Scientist: The target is a putative nuclease, an SNase domain-containing protein: MAKAKPKETYVRNAKVNGVVDGDTVDLQVDLGCDISINMRCRLDGINAPEKNTDAGKTSKAWVEKTLPVGTAVVVQTVQDKQEKYGRYLATVFLPNTAKSINDQLIEQGLAKPYHGEART

The starting antibody Fv, numbered sequentially along each chain, is: VH: QVQLVQSGAEMKKPGASVKVSCKASGYTLTTNAFHWVRQAPGQGLEWMGWIPGNVDLPNYAQKFQDWVTMTRDTSINTAYMELRLRSDDTAVYYCARLVVLGSTYTLDDWGQGTLVTVSS VL: DIQMTQSPSFLSASVGDRVTITCRASQGIENELAWYQQKPGKAPKLLIYAADNLARGVPSRFGGSGSGTEFTLTISSLQPEDFATYYCQQSDTIPYTFGPGTKVEIK

Here is the predicted structure of the unmutated complex.
């Protein structure tokens, strides 16, 4: 059996700049060496309801309450690649919390699991 | 091992309120959303609304919007549904835990039900 | 809101019969359909999730099929303990909605 190889990871400290909707957040990401960038991040692996629906407003409100502006987070991106709309695919964690915001949204019924299907 | 145990039957008059409790065991209430469903005698199931387990953001079916309040007390692992009663609100009221099965949302664990009888 | 209908509303069948219950959604819900069994005085019990997956502990005589707008619950060999009312429920869109139920009685 081949030994599992370490995956390349892009795990960084960040602060919340804002919440766009239930699956999109703006983060100020610390890249080290006194470098920070502003990243618009899409929460990887989930699909929140459209923001202008009641369900989408509930999902956004949950994220705003959980990730207030200025909150310290840990973010893991997918190789720093932007998705189709220029957002970075990301998994977001509160400090000292093993379960990601992505997973919490699914478990709370605020976003559905997403398998890479096209969105319209 | 997951159990939802509800409070006992209530008899009330129109205009009174009832507060039904749903105590969770076998897991921490904050990990999942709760849904409330009722069933009038001899009738089908009617969805009333839901609340996330870890944030106070209830969402109600339009029929119940001005009549129901859904809350939780995480310190005692308990969800609540309070309803301002009208004469046609006689029913069994169920709490149910939302889970993800096969990438779909499903109400898997149900409380035993609470009969609320409204008589003038 | 997504309207759910079921047919038949009532059926009477003998032990060993194959029973089929149909559920229809007023718009596409993909595979986001569950089936519940409810016996008198009891809470609903999950039978089928995601249209065609048996819940834990559910006998293999139960089966689900369908997608989109039309779904079927099948009991391949009806048993005496299968007296119940069966409900479909969609979880595609809030508010979640249930079918009106199908009552199954043994002849």
């Amino acid at each position: 059996m081949a030994k599992a190889k370490p995956k390349e990871t892009y795990v960084r400290n960040a602060k919340v700049n804002g919440v766009v909707d239930g699956d999109t957040v703006d983060l100020q990401v610390d890249l080290g060496c006194d470098i920070s960038i502003n990243m618009r991040c899409r929460l990887d692996g989930i699909n929140a309801p459209e923001k202008n629906t009641d369900a989408g407003k509930t999902s956004k409100a949950w994220v705003e309450k959980t990730l207030p502006v200025g909150t310290a987070v840990v973010v893991q991106t997918v190789q720093d690649k932007q998705e189709k709309y220029g957002r970075y695919l990301a998994t977001v964690f509160l400090p000292n919390t093993a379960k990601s915001i992505n997973d919490q949204l699914i478990e709370q019924g605020l976003a559905k699991p997403y398998h890479g299907e096209a969105r319209t | 091992q997951v159990q939802l145990v509800q409070s006992g039957a209530e008899m009330k008059k129109p205009g009174a309120s009832v507060k039904v409790s749903c105590k969770a065991s076998g897991y921490t209430l904050t990990t999942n959303a709760f849904h409330w469903v009722r069933q009038a005698p001899g009738q089908g199931l009617e969805w009333m609304g839901w609340i996330p387990g870890n944030v106070d953001l209830p969402n109600y079916a339009q029929k119940f919007q001005d009549w129901v309040t859904m809350t939780r007390d995480t310190s005692i692992n308990t969800a609540y549904m309070e309803l301002r009663l009208r004469s046609d609100d006689t029913a069994v009221y169920y709490c149910a835990r939302l889970v993800v099965l096969g990438s779909t949302y499903t109400l898997d664990d149900w409380g035993q039900g609470t009969l609320v009888t409204v008589s003038s | 809101d997504i309207q759910m209908t079921q047919s038949p509303s009532f059926l009477s069948a003998s032990v060993g019969d194959r029973v089929t219950i149909t559920c229809r959604a007023s718009q596409g819900i993909e595979n986001e359909l569950a089936w519940y069994q409810q016996k008198p005085g009891k809470a609903p019990k999950l039978l089928i999730y995601a249209a065609d997956n048996l819940a834990r502990g559910v006998p293999s005589r139960f089966g689900g099929s369908g997608s989109g707008t039309e779904f079927t619950l099948t009991i391949s060999s009806l048993q005496p303990e299968d007296f119940a009312t069966y409900y479909c429920q969609q979880s595609d869109t809030i508010p979640y909605t249930f079918g009106p139920g199908t009552k199954v009685e043994i002849k």

Colleague: The structures and outcomes here are predicted, not measured, and real binding may differ.

Scientist: I'm thinking about heavy-chain W50Y/S103I/Y105W. W50 rests against target L110, and S103 grazes target P113 and H115. Y105 hydrogen-bonds to the target backbone at I106 and A111, and lies against those residues, G109 and K112. Is it worth it?

Colleague: Probably not; binding is predicted to fall, so the starting design remains the running best. The variant has no reliable pose, leaving its contacts unknown and no single edit to blame.

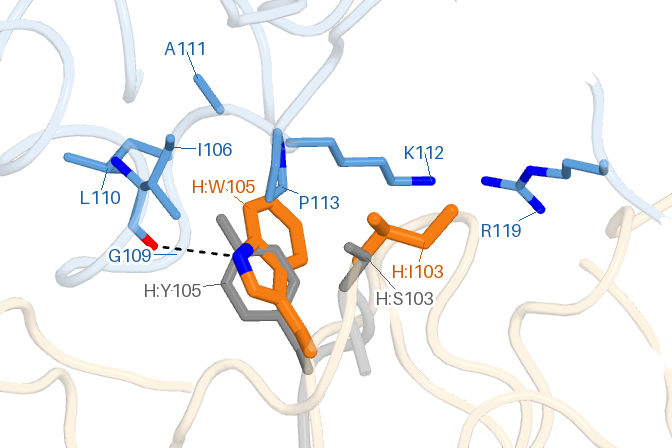
Heavy-chain Y105W/S103I near target I106, A111 and P113, with old side chains gray, new ones orange and target residues blue. These views use one predicted model apiece and draw its polar contacts as dashes; the text counts only contacts that most of the models share.

Scientist: Would you expect heavy-chain G53P/V55Y/L98K to help engage the target? G53 hydrogen-bonds through its backbone to target Q108, V55 sits against target W62 and K65, and L98 brushes target Q108 and G109.

Colleague: No, it should hinder engagement severely, and it is dropped. No dependable pose emerges. Proline may distort the backbone that meets target Q108, though either accompanying edit could also matter.

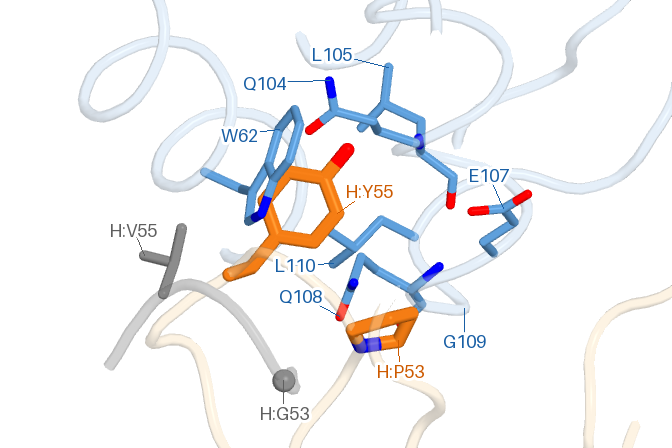
Heavy-chain V55Y/G53P overlaid on the earlier design's pose, near target W62 and Q108.

Scientist: Heavy-chain T31 makes a backbone hydrogen bond to target Q108. True or false: compared with the running best, T31S changes binding very little.

Colleague: True, as predicted, so the running best stands. Serine keeps that bond, which suggests threonine's extra methyl group contributes little.

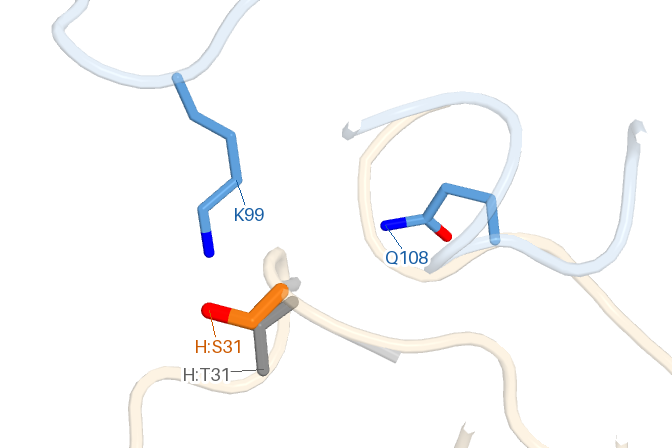
Heavy-chain T31S with target K99 and Q108.

Scientist: Is heavy-chain W50M/V55L/S103F worth making? W50 contacts target L110, V55 meets target W62 and K65, and S103 skims target P113 and H115.

Colleague: Probably not; predicted binding weakens, and the edits are left behind. L55 keeps valine's contacts, F103 only grazes target P113, and light-chain I94 gains contact with target A55. M50 loses target L110 and merely brushes Q108. Losing the broad tryptophan ring may be the cost, but that edit isn't isolated.

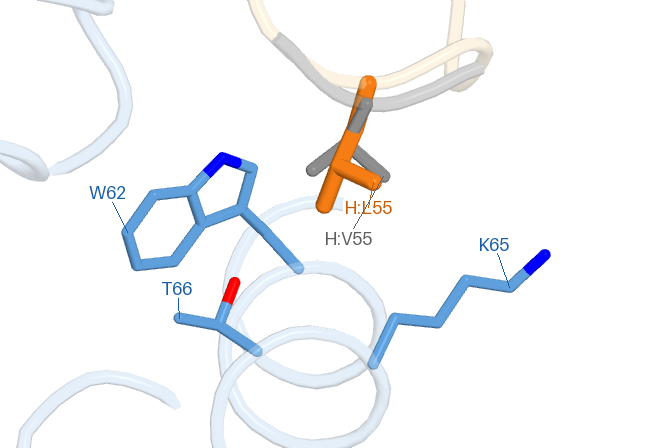
Heavy-chain V55L with target W62, K65 and T66.

Scientist: Light-chain E32 forms a salt bridge with target K112. Would you expect E32N to help?

Colleague: Yes, it should help, and this becomes the running best. The neutral asparagine gives up the salt bridge and hardly reaches target K112, so the contacts don't explain the gain. In general, a salt bridge need not repay the cost of pulling its charges away from water.

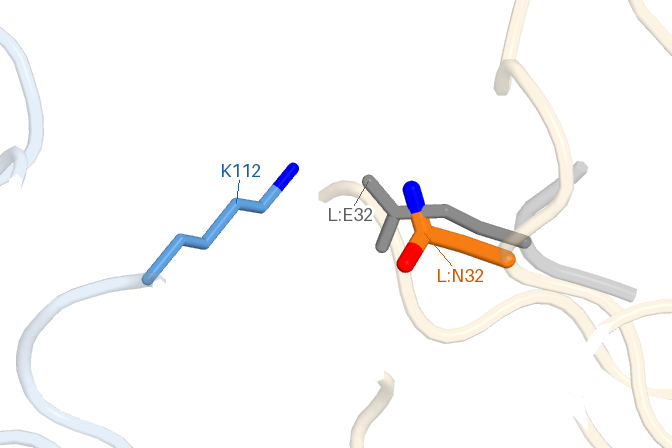
Light-chain E32N with target K112.

Scientist: Heavy-chain Y105 now lies against target G109 and A111, still hydrogen-bonding to the backbone of I106 and A111. True or false: Y105H makes little difference.

Colleague: False; modelled binding improves, and the edit is carried forward. Histidine keeps the bond to target I106 and settles against G109 and K112. A smaller ring that can still donate a hydrogen bond may fit this stretch of backbone better.

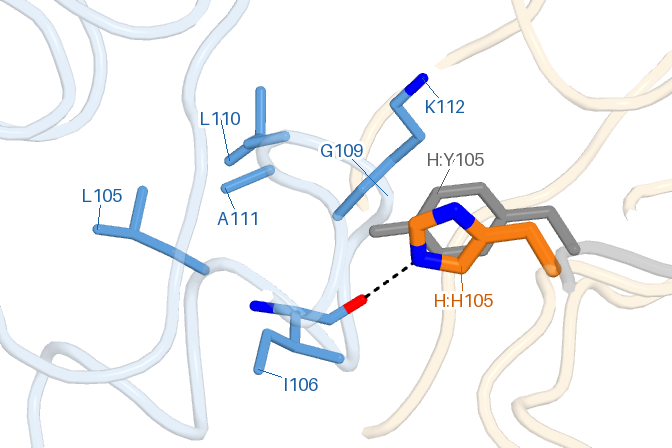
Heavy-chain Y105H with target I106, G109, A111 and K112.

Scientist: I'm considering heavy-chain A33F/P52R/N59I. A33 rests on target Q108, P52 lightly touches target W62, Q108 and L110, and N59 hydrogen-bonds to target T58. Worth it?

Colleague: Probably not; binding is predicted to fall sharply, so none is kept. The pose is uncertain. Larger side chains might crowd target Q108, and isoleucine cannot make asparagine's hydrogen bond, but these effects can't be separated.

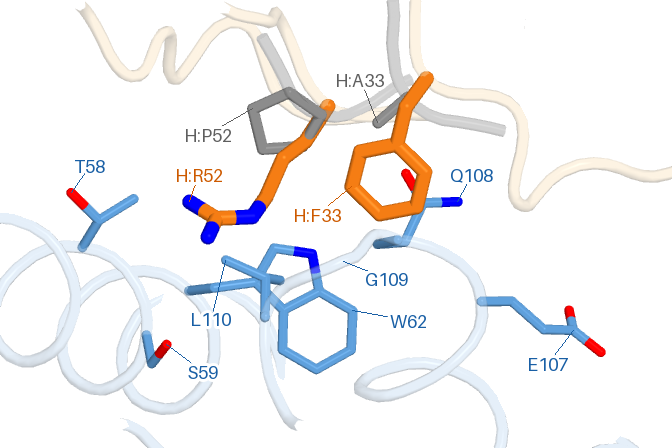
Heavy-chain P52R/A33F overlaid on the earlier design's pose, near target W62, Q108 and L110.

Scientist: Would heavy-chain T31S/V55A with light-chain I94Y help engagement? T31's backbone bonds to target Q108, V55 leans on target W62 and K65, and I94 just reaches target A55.

Colleague: Yes, it should, and all three join the running best. Heavy-chain S31 keeps its bond, heavy-chain A55 only brushes target W62, and heavy-chain L57 loses contact with target K65. Light-chain Y94 lies against target A55 and hydrogen-bonds to the backbone of target G109. Tyrosine's reach and hydroxyl could explain the gain, though the credit belongs to the set.

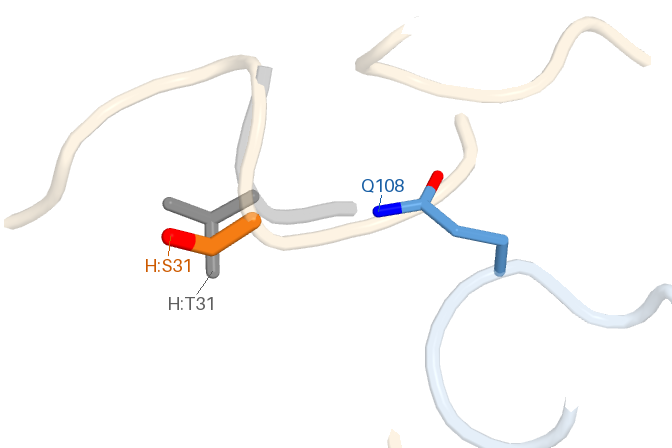
Heavy-chain T31S with target Q108.

Scientist: Heavy-chain V100 contacts target I106, heavy-chain S103 now rests on target P113, and light-chain T93 has no lasting contact. True or false: heavy-chain V100L/S103G with light-chain T93D leaves binding much the same.

Colleague: True in the prediction, so the running best is unchanged. L100 reaches target P113 as well as I106, G103 mostly lets go of target P113, and D93 finds no steady partner. Heavy-chain H105 loses a bond to the target A111 backbone that it makes in the running best. Gains and losses may cancel.

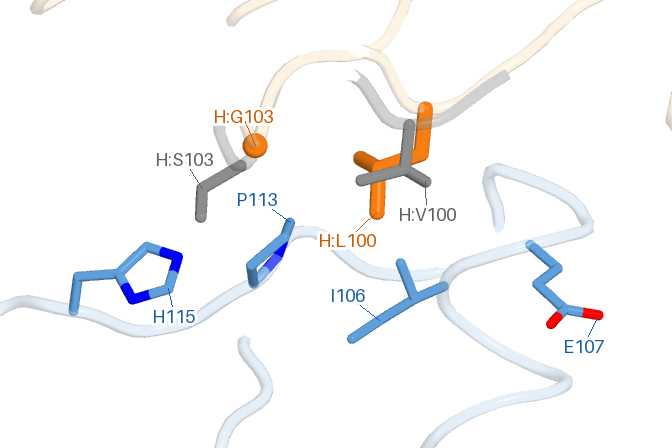
Heavy-chain V100L/S103G with target I106 and P113.

Scientist: What about heavy-chain D56W/V100Y/S103T? D56 grazes target K65, while V100 and S103 sit against target I106 and P113, respectively. Is that worthwhile?

Colleague: Probably not; a large loss of binding is predicted, and the variant is dropped. W56 lies on target K65 and Y100 covers target I106 and P113, while T103 loses steady contact. Heavy-chain P52 and L57 gain contacts with target T58, but heavy-chain T30 and A33 lose theirs with target Q108, and heavy-chain N54 loses its bond to target W62. The added bulk may shift the binder off these anchors.

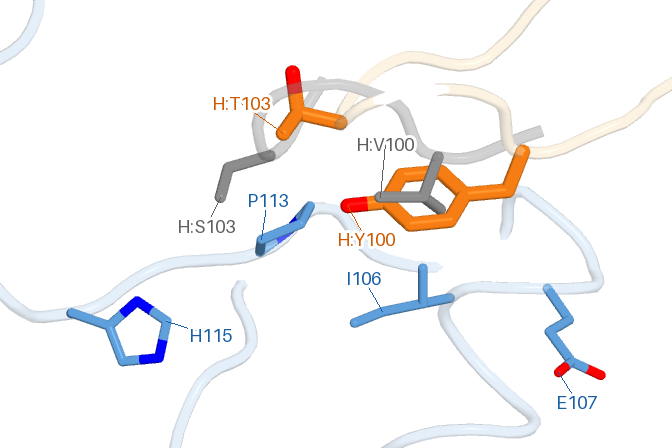
Heavy-chain V100Y/S103T with target I106, E107 and P113.

Scientist: Would you expect heavy-chain S31Y/S103M/H105E to help? S31's backbone bonds to target Q108, and S103 meets target P113. H105 bonds to the target backbone at I106 and A111 and rests against G109 and K112.

Colleague: No, it should hinder engagement greatly, so the running best stays. There is no trustworthy pose to read. Charged glutamate cannot donate a hydrogen bond to a backbone carbonyl, which may be part of the trouble.

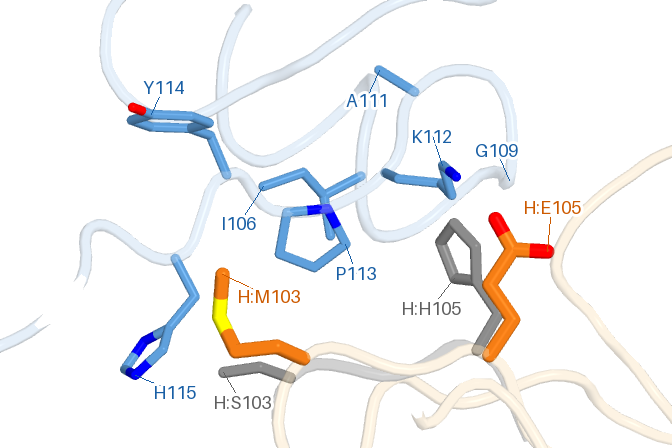
Heavy-chain H105E/S103M overlaid on the earlier design's pose, near target I106, A111 and P113.

Scientist: Heavy-chain G53 hydrogen-bonds to target Q108 through its backbone. True or false: G53V changes binding very little.

Colleague: False; computed binding deteriorates sharply, and glycine stays. Valine touches target Q108 but loses the bond. Heavy-chain N54 loses its bond to target W62 and its packing against Q108, and heavy-chain L57 comes off target W62. Heavy-chain P52 gains contact with target T58 and L110, as does heavy-chain A55 with target W62. The loop probably needs glycine's small size or backbone freedom to sit properly.

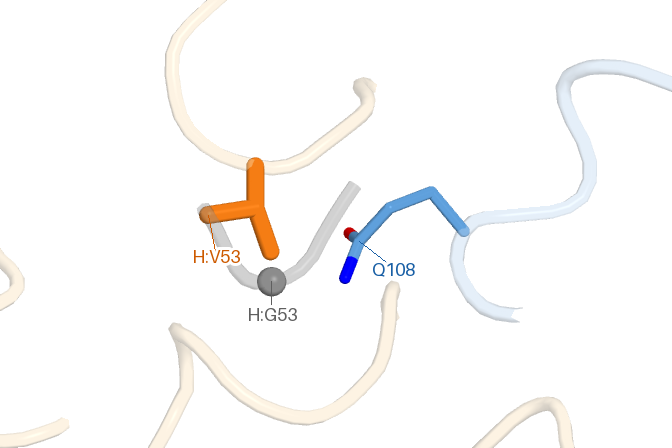
Heavy-chain G53V with target Q108.

Scientist: Is heavy-chain G53R/L57S with light-chain Y94M worth it? G53 bonds to target Q108, L57 lies against target A61 and W62, and Y94 contacts target A55 and bonds to the G109 backbone.

Colleague: Probably not; expected binding is far weaker, and the edits are discarded. The binder can't be placed reliably. The result fits a need for glycine at heavy-chain 53, although losing leucine's bulk or tyrosine's hydroxyl could contribute.

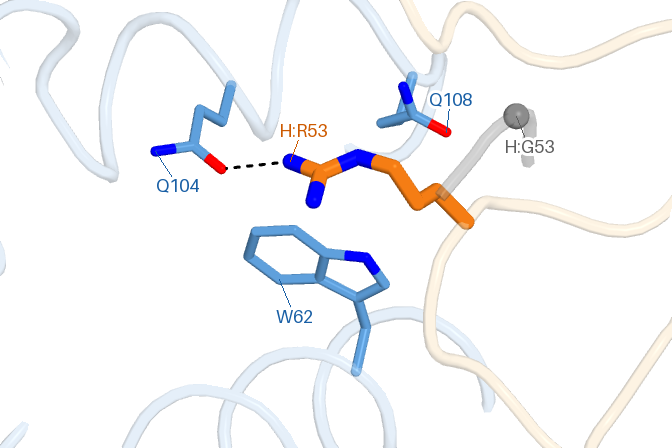
Heavy-chain G53R with target W62, Q104 and Q108.

Scientist: Heavy-chain P52 only skims target Q108 and L110. Would P52S help the binder engage?

Colleague: No, it should hinder engagement, so proline remains. Serine adds a hydrogen bond to target Q108, so contacts alone don't explain the loss. Proline's rigidity may be worth more to the loop than that bond.

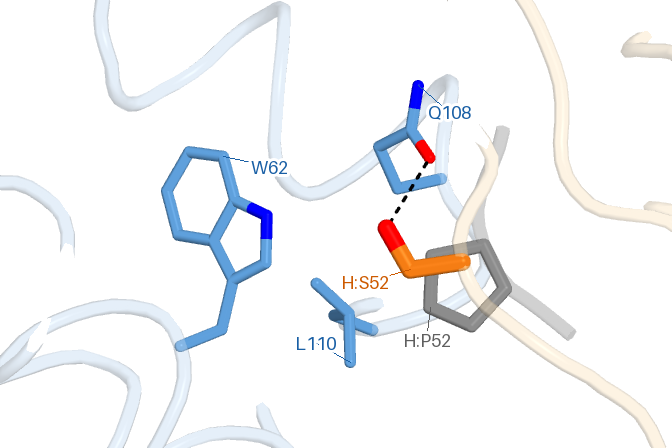
Heavy-chain P52S with target W62, Q108 and L110.

Scientist: Heavy-chain N32 brushes target E107 and Q108, and heavy-chain A33 rests on target Q108. Light-chain D92 makes a backbone hydrogen bond and a salt bridge to target K112. True or false: heavy-chain N32K/A33V with light-chain D92E has little effect.

Colleague: False; predicted binding deteriorates greatly, and nothing is kept. V33 and E92 preserve the old contacts, but K32 has no stable partner. Heavy-chain T30 and S31 lose their backbone bonds to target Q108, and heavy-chain W50 loses contact with target G109. The heavy-chain edits may displace their loop, though neither is examined alone.

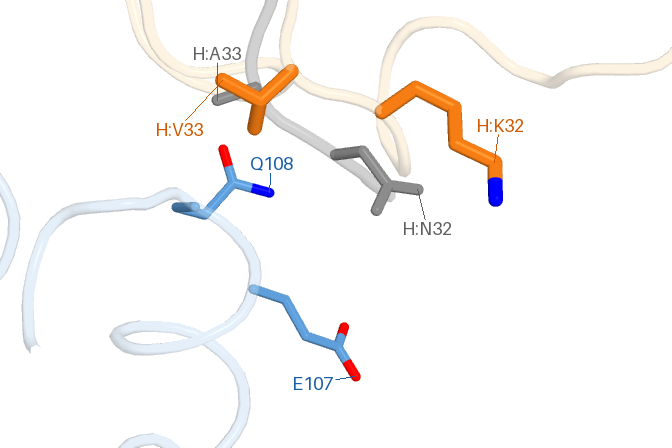
Heavy-chain A33V/N32K with target E107 and Q108.

Scientist: I'm thinking about heavy-chain H105F. The histidine bonds to the target backbone at I106 and A111 and lies against G109 and K112. Worth it?

Colleague: Probably not; binding is predicted to fall steeply, so histidine stays. Phenylalanine fits against target G109, A111 and K112, but its ring cannot make those hydrogen bonds. Light-chain Y94 also loses contact with target A55. The site seems to need a donor as well as a ring.

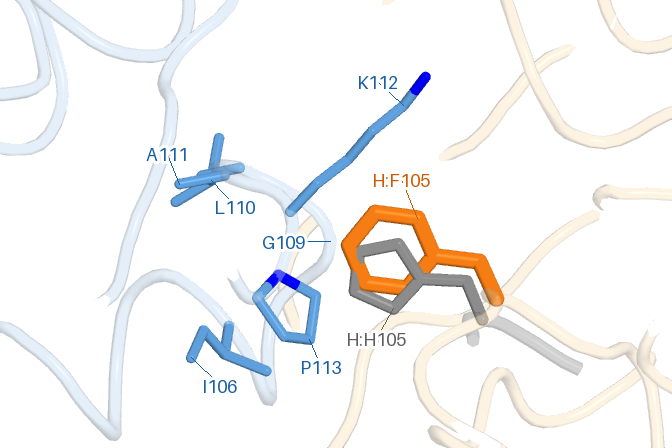
Heavy-chain H105F with target I106, G109, A111 and K112.

Scientist: Light-chain D92 holds target K112 by a backbone hydrogen bond and a salt bridge. Would you expect D92N to help?

Colleague: No, predicted engagement seems unaffected, and the running best stands. Asparagine keeps the backbone bond and replaces the salt bridge with a hydrogen bond, suggesting that a neutral polar partner is enough.

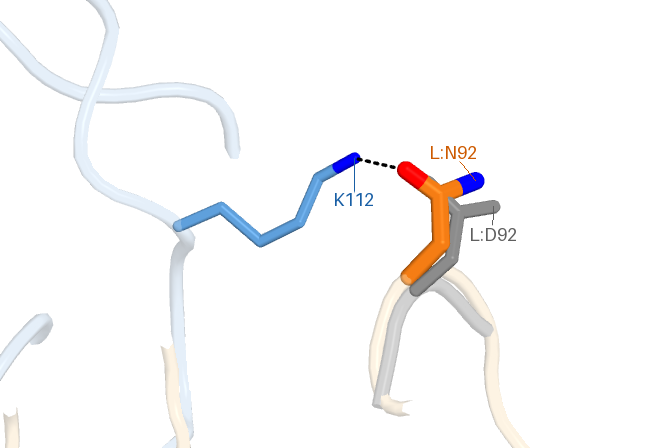
Light-chain D92N with target K112.

Scientist: Which design is best overall?

Colleague: The one carrying heavy-chain T31S/V55A/Y105H and light-chain E32N/I94Y. It is predicted to bind far better than the start, with a confidently modelled interface: VH: QVQLVQSGAEMKKPGASVKVSCKASGYTLTSNAFHWVRQAPGQGLEWMGWIPGNADLPNYAQKFQDWVTMTRDTSINTAYMELRLRSDDTAVYYCARLVVLGSTHTLDDWGQGTLVTVSS VL: DIQMTQSPSFLSASVGDRVTITCRASQGIENNLAWYQQKPGKAPKLLIYAADNLARGVPSRFGGSGSGTEFTLTISSLQPEDFATYYCQQSDTYPYTFGPGTKVEIK

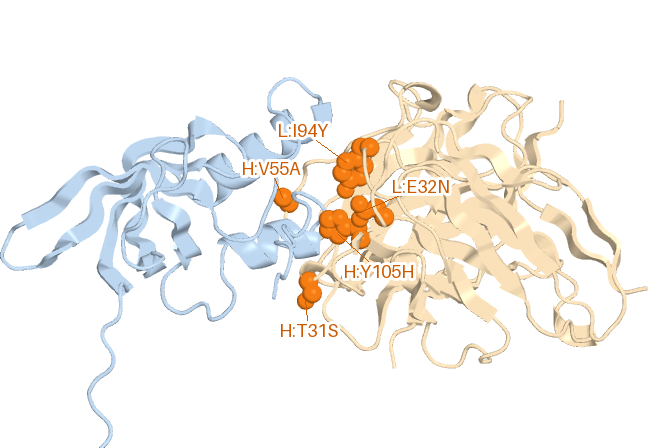
The whole final complex, with the target pale blue, the binder pale orange and side chains that differ from the start as orange spheres.

Scientist: What does this target want from a binder?

Colleague: The predictions favor a close fit around target Q108, with backbone hydrogen bonds from heavy-chain 30, 31 and 53. In the heavy chain, that means keeping glycine at 53, proline at 52 and probably a small residue at 33, while serine or threonine serves at 31. Nearby, heavy-chain W50 covers target Q108 to L110, heavy-chain N54 and L57 hold target W62, and heavy-chain N59 bonds to target T58, though no variant isolates their value.

They also favor hydrogen-bond donors facing the target's backbone. At heavy-chain 105, histidine does better than tyrosine and far better than phenylalanine. Tyrosine at light-chain 94 reaches target G109, although its benefit appears only alongside other edits. Heavy-chain V100 and S103 supply compact contacts with target I106 and P113. Target K112 doesn't seem to demand a charge at either light-chain position: asparagine is preferred to glutamate at 32 and matches aspartate at 92.

The predictions argue against crowding the loops around target Q108, removing the donor at heavy-chain 105, and adding bulky groups whose new contacts come at the expense of established hydrogen bonds.